The starting design is a nanobody directed at a DUF3305 domain-containing protein from Gammaproteobacteria.

Target sequence: MQQLDEHKLLQKDESIWPIAFRLVSEEKQVGRWTTLSWTIEDVVLYDQDRVHEIDESKGSYERLLTLYRDERTDYRFNLSSQDPHLFIVCEEENEQLSPLLITAAQSVASSYMDGDYQVLHIKTPLPVQAWMEAFIGRHGELIEFKRKRCKDKKGRSSGN

Starting nanobody: QVQLQESGGGLVQPGGSLRLSCAASGSSIRLYRVGWYRQAPGKQREPVAISATPTYLTYAEPVKGRFTISRDNAQNKVYLQMNSLKPEDTAVYYCWLRNRITVEESWGQGTQVTVSS

In silico complex, binder last:
Amino acid sequence: MQQLDEHKLLQKDESIWPIAFRLVSEEKQVGRWTTLSWTIEDVVLYDQDRVHEIDESKGSYERLLTLYRDERTDYRFNLSSQDPHLFIVCEEENEQLSPLLITAAQSVASSYMDGDYQVLHIKTPLPVQAWMEAFIGRHGELIEFKRKRCKDKKGRSSGN
Amino acid sequence: QVQLQESGGGLVQPGGSLRLSCAASGSSIRLYRVGWYRQAPGKQREPVAISATPTYLTYAEPVKGRFTISRDNAQNKVYLQMNSLKPEDTAVYYCWLRNRITVEESWGQGTQVTVSS
């Protein structure tokens, strides 16, 4: 059982939002076979007043939703859809699923569809949608057009 | 902890080509955003090419069409093919990784590329 150490937890900023959630399985019949179906439940966005226990042995996780400047085209595509989603890429081992990462970029999630991964979706919460819009607005010139970084904010999470 | 070692820099004439290589050790690069940055004398370090995934590639405008980033997840290496080199491409080139889970960055020591006749 591993909990996030409090001094390792990143706080929300302009490009990082910690998100807690549960992975839940249930058995389904597919023809004559029984298989596991996985969903994401109990999504909680970081709030500095949050009281939250993360117990991965009980299927509770926290991952960092991180925005990167070079992925902005995917964020715009996401936000323009009828039903914006976040993608949680999970590893499957011995019929157990564990989340690897969370992303707002469909192209990133799609790169994991080639093997031992399963991609789960959650609706993008309205506060997260507004946050993504603000990120695009701050960096709204085309990718790499601003080769010299202007100081808009500190806390660079997108490597650029 | 991921460690990075660049190679392939050197002196080349304008119009020439170089291929930079970055060997990563300590972890698989599949989980990382990887890329190349450069720093010319007197200037700030700037991004050149970023591979968010093996197929999601982004380039700085001055190098589009001339540079190609690629990676070899099996050998744990990142490459930058630089064609049609110009004097303004002269810089120290740095391999860079960013962990998608922890958001921590790792940098190589840099390799000098000099484009001069």

All structures and outcomes here are computed predictions, and binding has not been measured. Numbering is sequential along each chain, not by an antibody scheme.

The nanobody sits over an acidic stretch of the target: its Arg33 forms salt bridges with Asp70 and Glu71, its Arg100 pairs with Glu71, and its Tyr56 lies against Glu71 and Asp74. Binder Arg30 reaches a separate acid, target Asp114. Binder Leu31 and Ile101 cover target Leu100, while binder Val103 rests on Ile16, Leu64 and Thr66. Each trial makes substitutions in the parent sequence, the best nanobody so far.

## Trial 1

Arg33 to Pro is combined with Glu105 to Leu. Arg33 lies against target Tyr68 and pairs with Asp70 and Glu71, while Glu105 has no stable contact. Predicted affinity decreases sharply, and the variant cannot be placed reliably. Lost salt bridges are a likely cause, although proline may also distort the backbone and Leu105 is not tested alone.

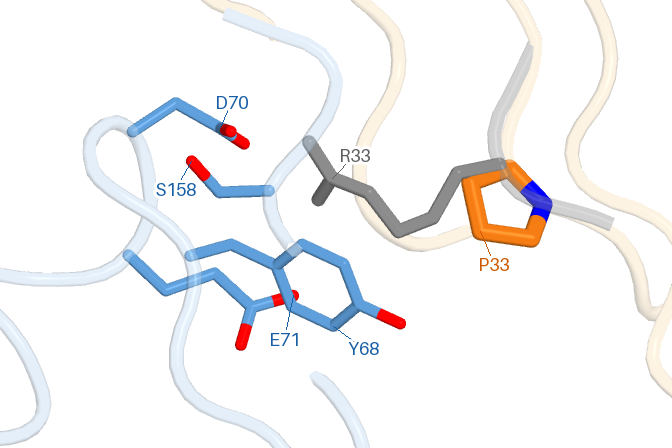
Arg33 to Pro, overlaid on the parent pose near target Tyr68, Asp70 and Glu71, with the old side chain gray, the new orange and target residues blue. In every panel, a dashed line is a polar contact in that particular model; the text counts only contacts that most of the models share.

## Trial 2

The substitutions are Leu31 to Pro, Tyr56 to Ile and Tyr59 to His. Leu31 touches target Leu100, and Tyr59 has no steady partner. Tyr56 meets target Glu71, Asp74 and Ser107, hydrogen bonding to Asp74 and the Asp70 backbone. The variant scores below the parent sequence. In a shifted pose, Pro31 only grazes the target, Ile56 keeps just Ser107, and binder Thr53, Thr58 and Val103 lose contacts. Changes at both 31 and 56 plausibly contribute.

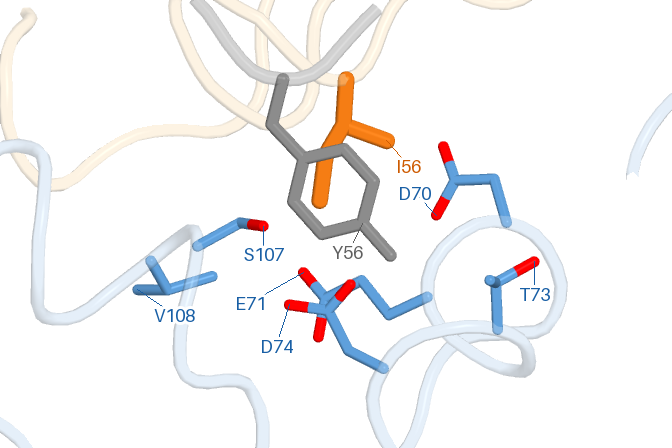
Tyr56 to Ile, with target Asp70, Glu71, Asp74 and Ser107.

## Trial 3

In CDR3, Arg98 to His and Ile101 to Val replace residues resting on target Tyr68 and Leu100, respectively. Predicted binding is stronger, and both substitutions are carried forward. The new residues keep the same partners while the pose shifts. Smaller side chains may let the loop settle better, but neither can be credited alone.

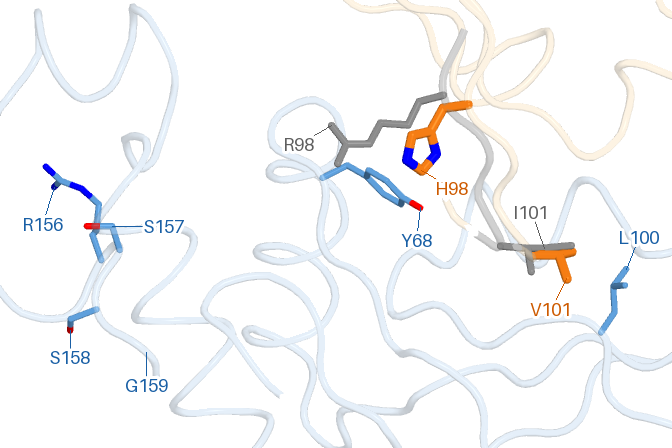
Arg98 to His and Ile101 to Val, with target Tyr68 and Leu100.

## Trial 4

Arg30 to Lys accompanies Arg33 to His. Arg30 engages target Asp114 and the Ser111 backbone, and Arg33 engages Tyr68, Asp70 and Glu71. The pair comes out far behind in the prediction, with no dependable pose. Histidine is shorter and mostly neutral, and lysine offers fewer hydrogen bonds than arginine, so either could weaken pairing with the target's acids.

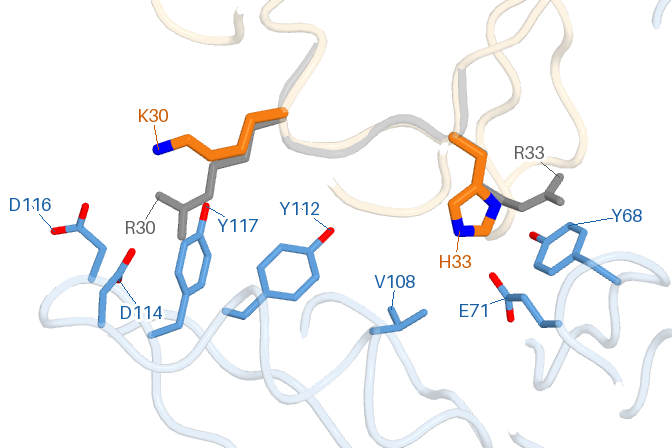
Arg30 to Lys and Arg33 to His, overlaid on the parent pose near target Tyr68, Glu71 and Asp114.

## Trial 5

Ile29 to Phe changes a CDR1 residue with no steady target contact. Predicted affinity increases, and Phe29 joins the parent sequence. The new ring has no steady contact either, so direct interactions do not explain the gain. It may help position the neighboring Arg30 and Leu31.

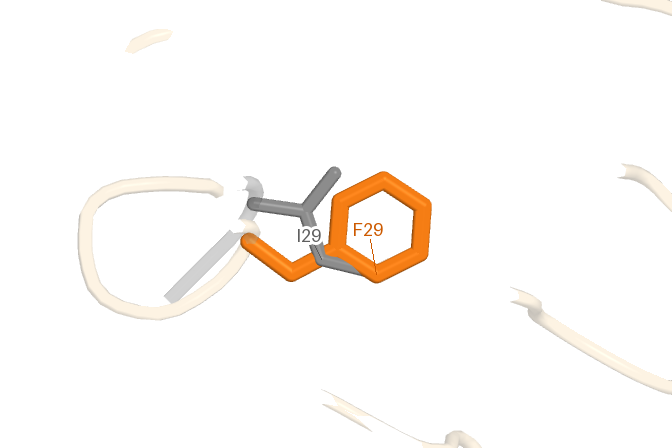
Ile29 to Phe, with no target residue close enough to be drawn.

## Trial 6

Leu31 to Phe is paired with Tyr56 to Lys. Leu31 now touches target Leu100 and Tyr112, while Tyr56 lies on Glu71, Asp74 and Ser107 and hydrogen bonds to the backbone of both acids. Predicted binding is much weaker, and the placement becomes uncertain. Despite its complementary charge, lysine may be a poor replacement for a flat ring, or Phe31 may be too bulky.

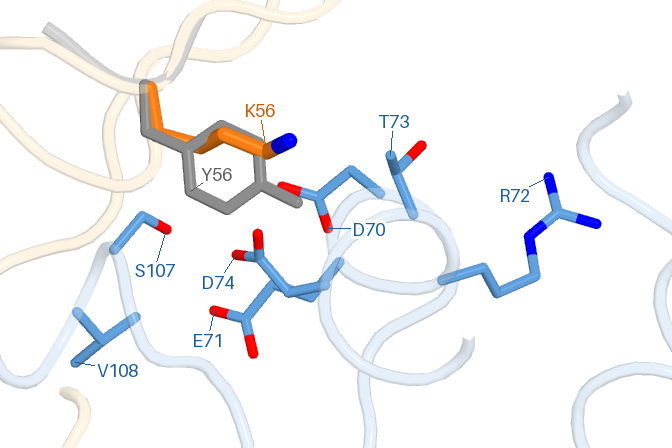
Tyr56 to Lys, with target Glu71, Asp74 and Ser107.

## Trial 7

Arg100 to Gly removes a CDR3 side chain that pairs with target Glu71 and lies along Leu101 and Val108. This single substitution scores far below the parent sequence and yields no reliable pose. Arginine probably serves twice here, with a charged tip for the acid and an aliphatic stem for the hydrophobic residues. Glycine supplies neither and may also loosen the loop.

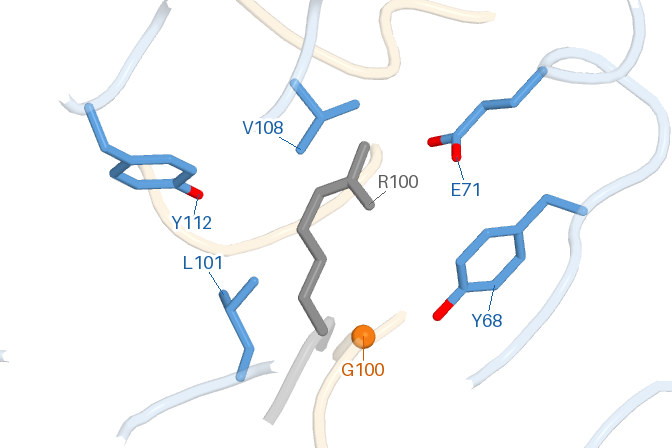
Arg100 to Gly, overlaid on the parent pose near target Glu71, Leu101 and Val108.

## Trial 8

This trial combines Arg30 to Lys, Ile50 to Asp and Thr102 to Trp. Arg30 now pairs with target Asp114 and Asp116, rests on Tyr112 and Tyr117, and makes backbone hydrogen bonds with Ser111 and Tyr112. Ile50 touches target Asp70, and Thr102 has no stable contact. Predicted affinity decreases greatly, leaving the pose undefined. Asp50 may repel Asp70, and lysine may not sustain the arginine's network, but the effects cannot be separated.

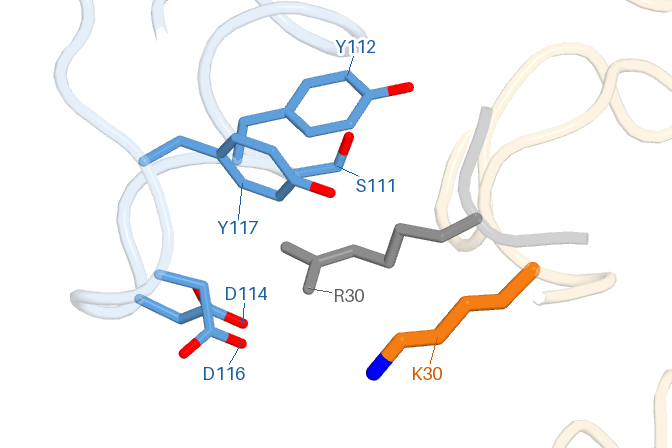
Arg30 to Lys, overlaid on the parent pose near target Tyr112, Asp114 and Asp116.

## Trial 9

Leu31 to Phe and Arg33 to Tyr put aromatic rings in CDR1. Leu31 contacts target Leu100 and Tyr112, and Arg33 contacts Tyr68, Asp70 and Glu71. In the prediction, the variant comes out far behind, without a trustworthy placement. Tyrosine cannot form the salt bridges of Arg33, a plausible cause, though Phe31 may share responsibility.

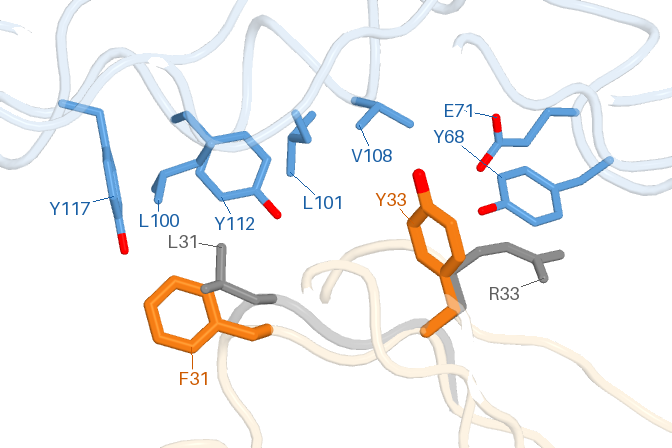
Leu31 to Phe and Arg33 to Tyr, overlaid on the parent pose near target Tyr68, Glu71, Leu100 and Tyr112.

## Trial 10

Leu31 to Glu alters only the residue lying on target Leu100 and Tyr112. Predicted binding is weaker. The pose moves, Glu31 merely brushes Tyr112, and binder Arg30 loses its salt bridge to Asp116, although binder Val101 gains contact with Leu100. A carboxylate probably suits this hydrophobic patch less well than leucine does.

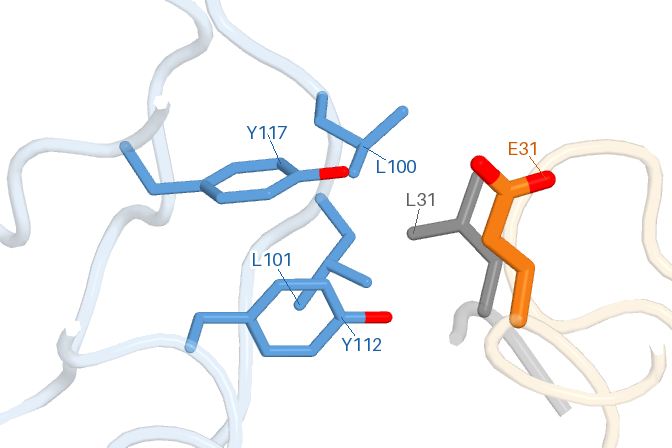
Leu31 to Glu, with target Leu100, Leu101, Tyr112 and Tyr117.

## Trial 11

Tyr56 to Phe removes the hydroxyl from a residue that contacts target Glu71, Asp74 and Ser107. The variant scores below the parent sequence. The ring keeps its packing, but the hydrogen bonds to the Glu71 and Asp74 backbone disappear, and binder Arg30 no longer rests on Tyr112. This suggests that the hydroxyl provides anchoring that the ring alone cannot.

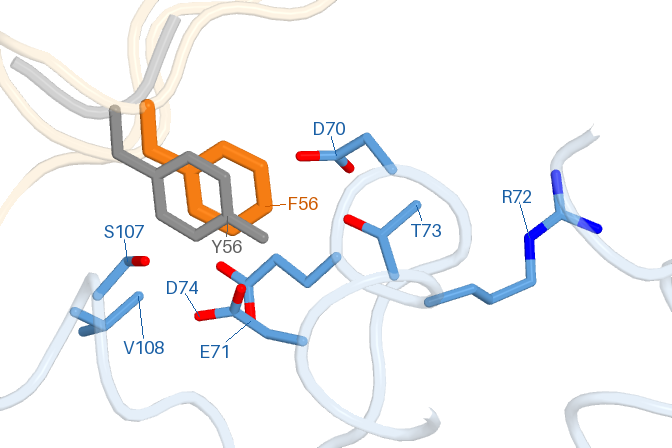
Tyr56 to Phe, with target Glu71, Thr73, Asp74 and Ser107.

## Trial 12

Leu31 to Phe is now combined with Arg33 to Leu. The original leucine meets target Leu100 and Tyr112, and the arginine meets Tyr68, Asp70 and Glu71. Predicted affinity decreases steeply, and no clear pose emerges. Leu33 offers the acids no charge partner, which fits the other Arg33 replacements. However, every variant containing Phe31 also fares badly, so neither cause is isolated.

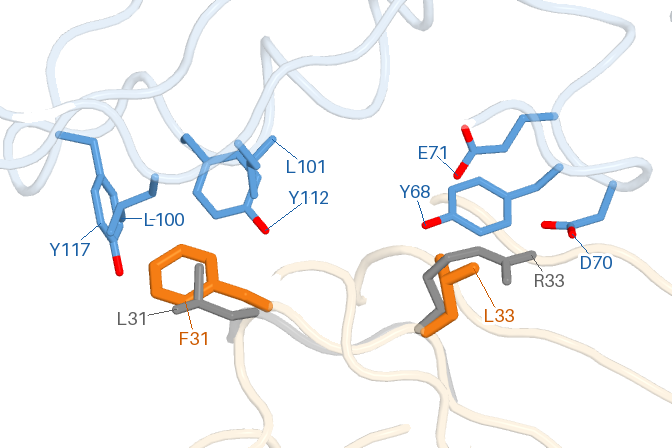
Leu31 to Phe and Arg33 to Leu, overlaid on the parent pose near target Asp70, Glu71, Leu100 and Tyr112.

## Trial 13

Thr53 to Val, Val103 to Met and Glu105 to Ser are made together. Thr53 sits on target Val108 and Ser111, Val103 now only skims Ile16, Leu64 and Thr66, and Glu105 has no steady partner. Predicted affinity is essentially unchanged, so the parent sequence stays. Val53 keeps the same partners, and Met103 settles against Ile16 and Thr66. As the pose shifts, binder His98 gains a hydrogen bond to Tyr68 and Arg30 loses its packing against Tyr112, so gains and losses may cancel.

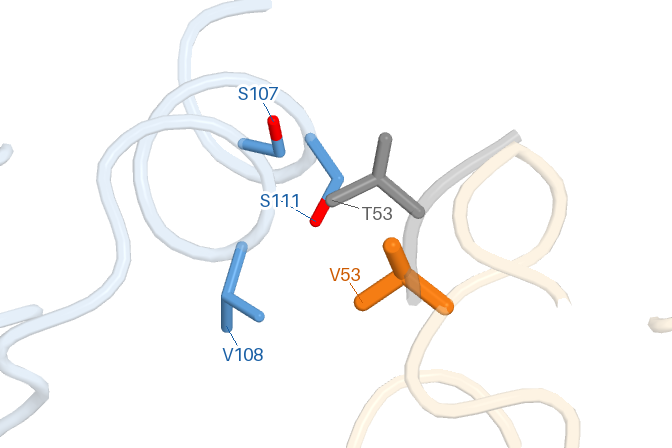
Thr53 to Val, with target Ser107, Val108 and Ser111.

## Trial 14

The substitutions are Tyr32 to Ser, Val103 to Leu and Glu104 to Arg. Tyr32 has no stable contact, Val103 skims target Ile16, Leu64 and Thr66, and Glu104 grazes Leu4. The variant comes out ahead in the prediction, and all three are kept. Leu103 rests against target Leu64 and Thr66, and binder Val101 regains Leu100. Ser32 lightly touches target Tyr112, as Arg104 does Gln2 and Gln3. Leucine's longer reach is a plausible contributor, but it is not tested alone.

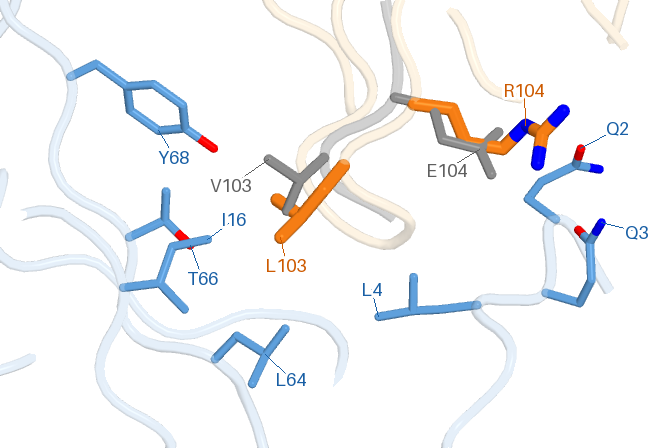
Val103 to Leu and Glu104 to Arg, with target Gln2, Gln3, Leu4, Leu64 and Thr66.

## Trial 15

Arg30 to Tyr, Ile50 to Pro and Tyr56 to Leu span CDR1 and CDR2. Arg30 engages target Ser111, Tyr112, Asp114, Asp116 and Tyr117, and Ile50 touches Asp70. Tyr56 contacts target Glu71, Asp74 and Ser107 and now also hydrogen bonds to Thr73. Predicted binding is far weaker, with no reliable placement. The new side chains cannot reproduce the salt bridges at 30 or the hydrogen bonds at 56, a likely cost, and proline may disturb its strand.

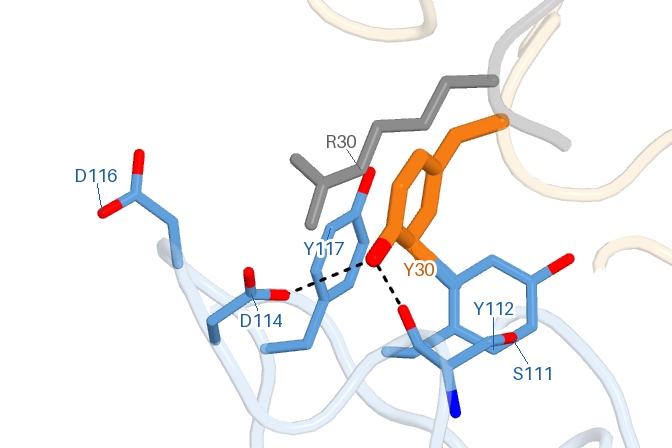
Arg30 to Tyr, with target Ser111, Tyr112, Asp114, Asp116 and Tyr117.

## Trial 16

His98 to Val replaces a ring that lies against target Tyr68. Predicted affinity decreases. Val98 hardly reaches Tyr68, although binder Leu103 picks up a contact with target Leu9. A short, branched side chain probably covers the tyrosine less well than histidine or the earlier arginine.

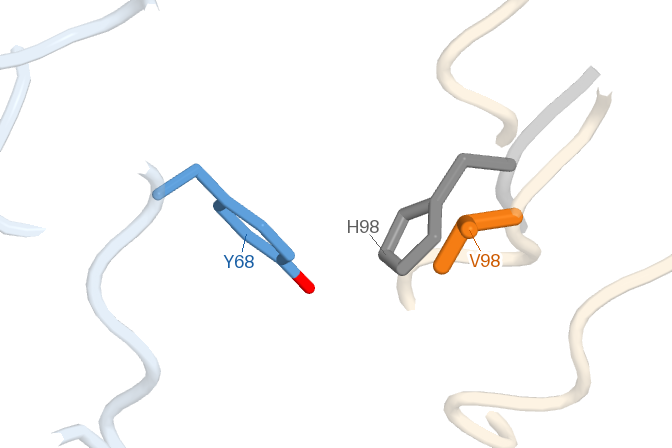
His98 to Val, with target Tyr68.

## The resulting design

The best design is that of trial 14, which scores far above the start and has a confidently predicted interface. It carries Ile29 to Phe, Tyr32 to Ser, Arg98 to His, Ile101 to Val, Val103 to Leu and Glu104 to Arg.

Final nanobody: QVQLQESGGGLVQPGGSLRLSCAASGSSFRLSRVGWYRQAPGKQREPVAISATPTYLTYAEPVKGRFTISRDNAQNKVYLQMNSLKPEDTAVYYCWLHNRVTLRESWGQGTQVTVSS

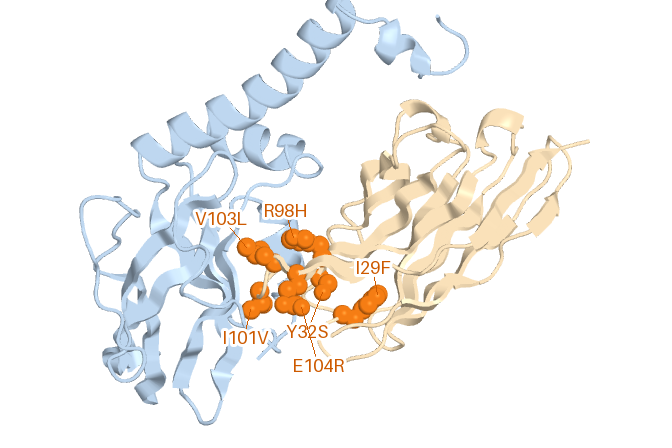
The final complex, with the target pale blue, the binder pale orange and side chains that differ from the start as orange spheres.

The predictions favor a binder that meets this target's two acidic patches with arginines: Arg33 for Asp70 and Glu71, Arg100 for Glu71, and Arg30 for Asp114 and Asp116. The evidence is most direct for Arg100, since the others change only in combination. Binder position 56 favors tyrosine, whose ring packs while its hydroxyl bonds to the target backbone.

Around these polar anchors, the predictions favor medium-sized side chains: binder Leu31 and Val101 on target Leu100, Leu103 on Leu64 and Thr66, and the His98 ring on Tyr68. Phe29 is favored without any steady target contact, and position 53 appears to accept threonine or valine. The predictions argue against replacing the arginines at 30, 33 and 100, removing the Tyr56 hydroxyl, placing an acid at 31 or shortening 98 to valine. Less certainly, they also disfavor phenylalanine at 31, an acid at 50 and proline at 31, 33 or 50.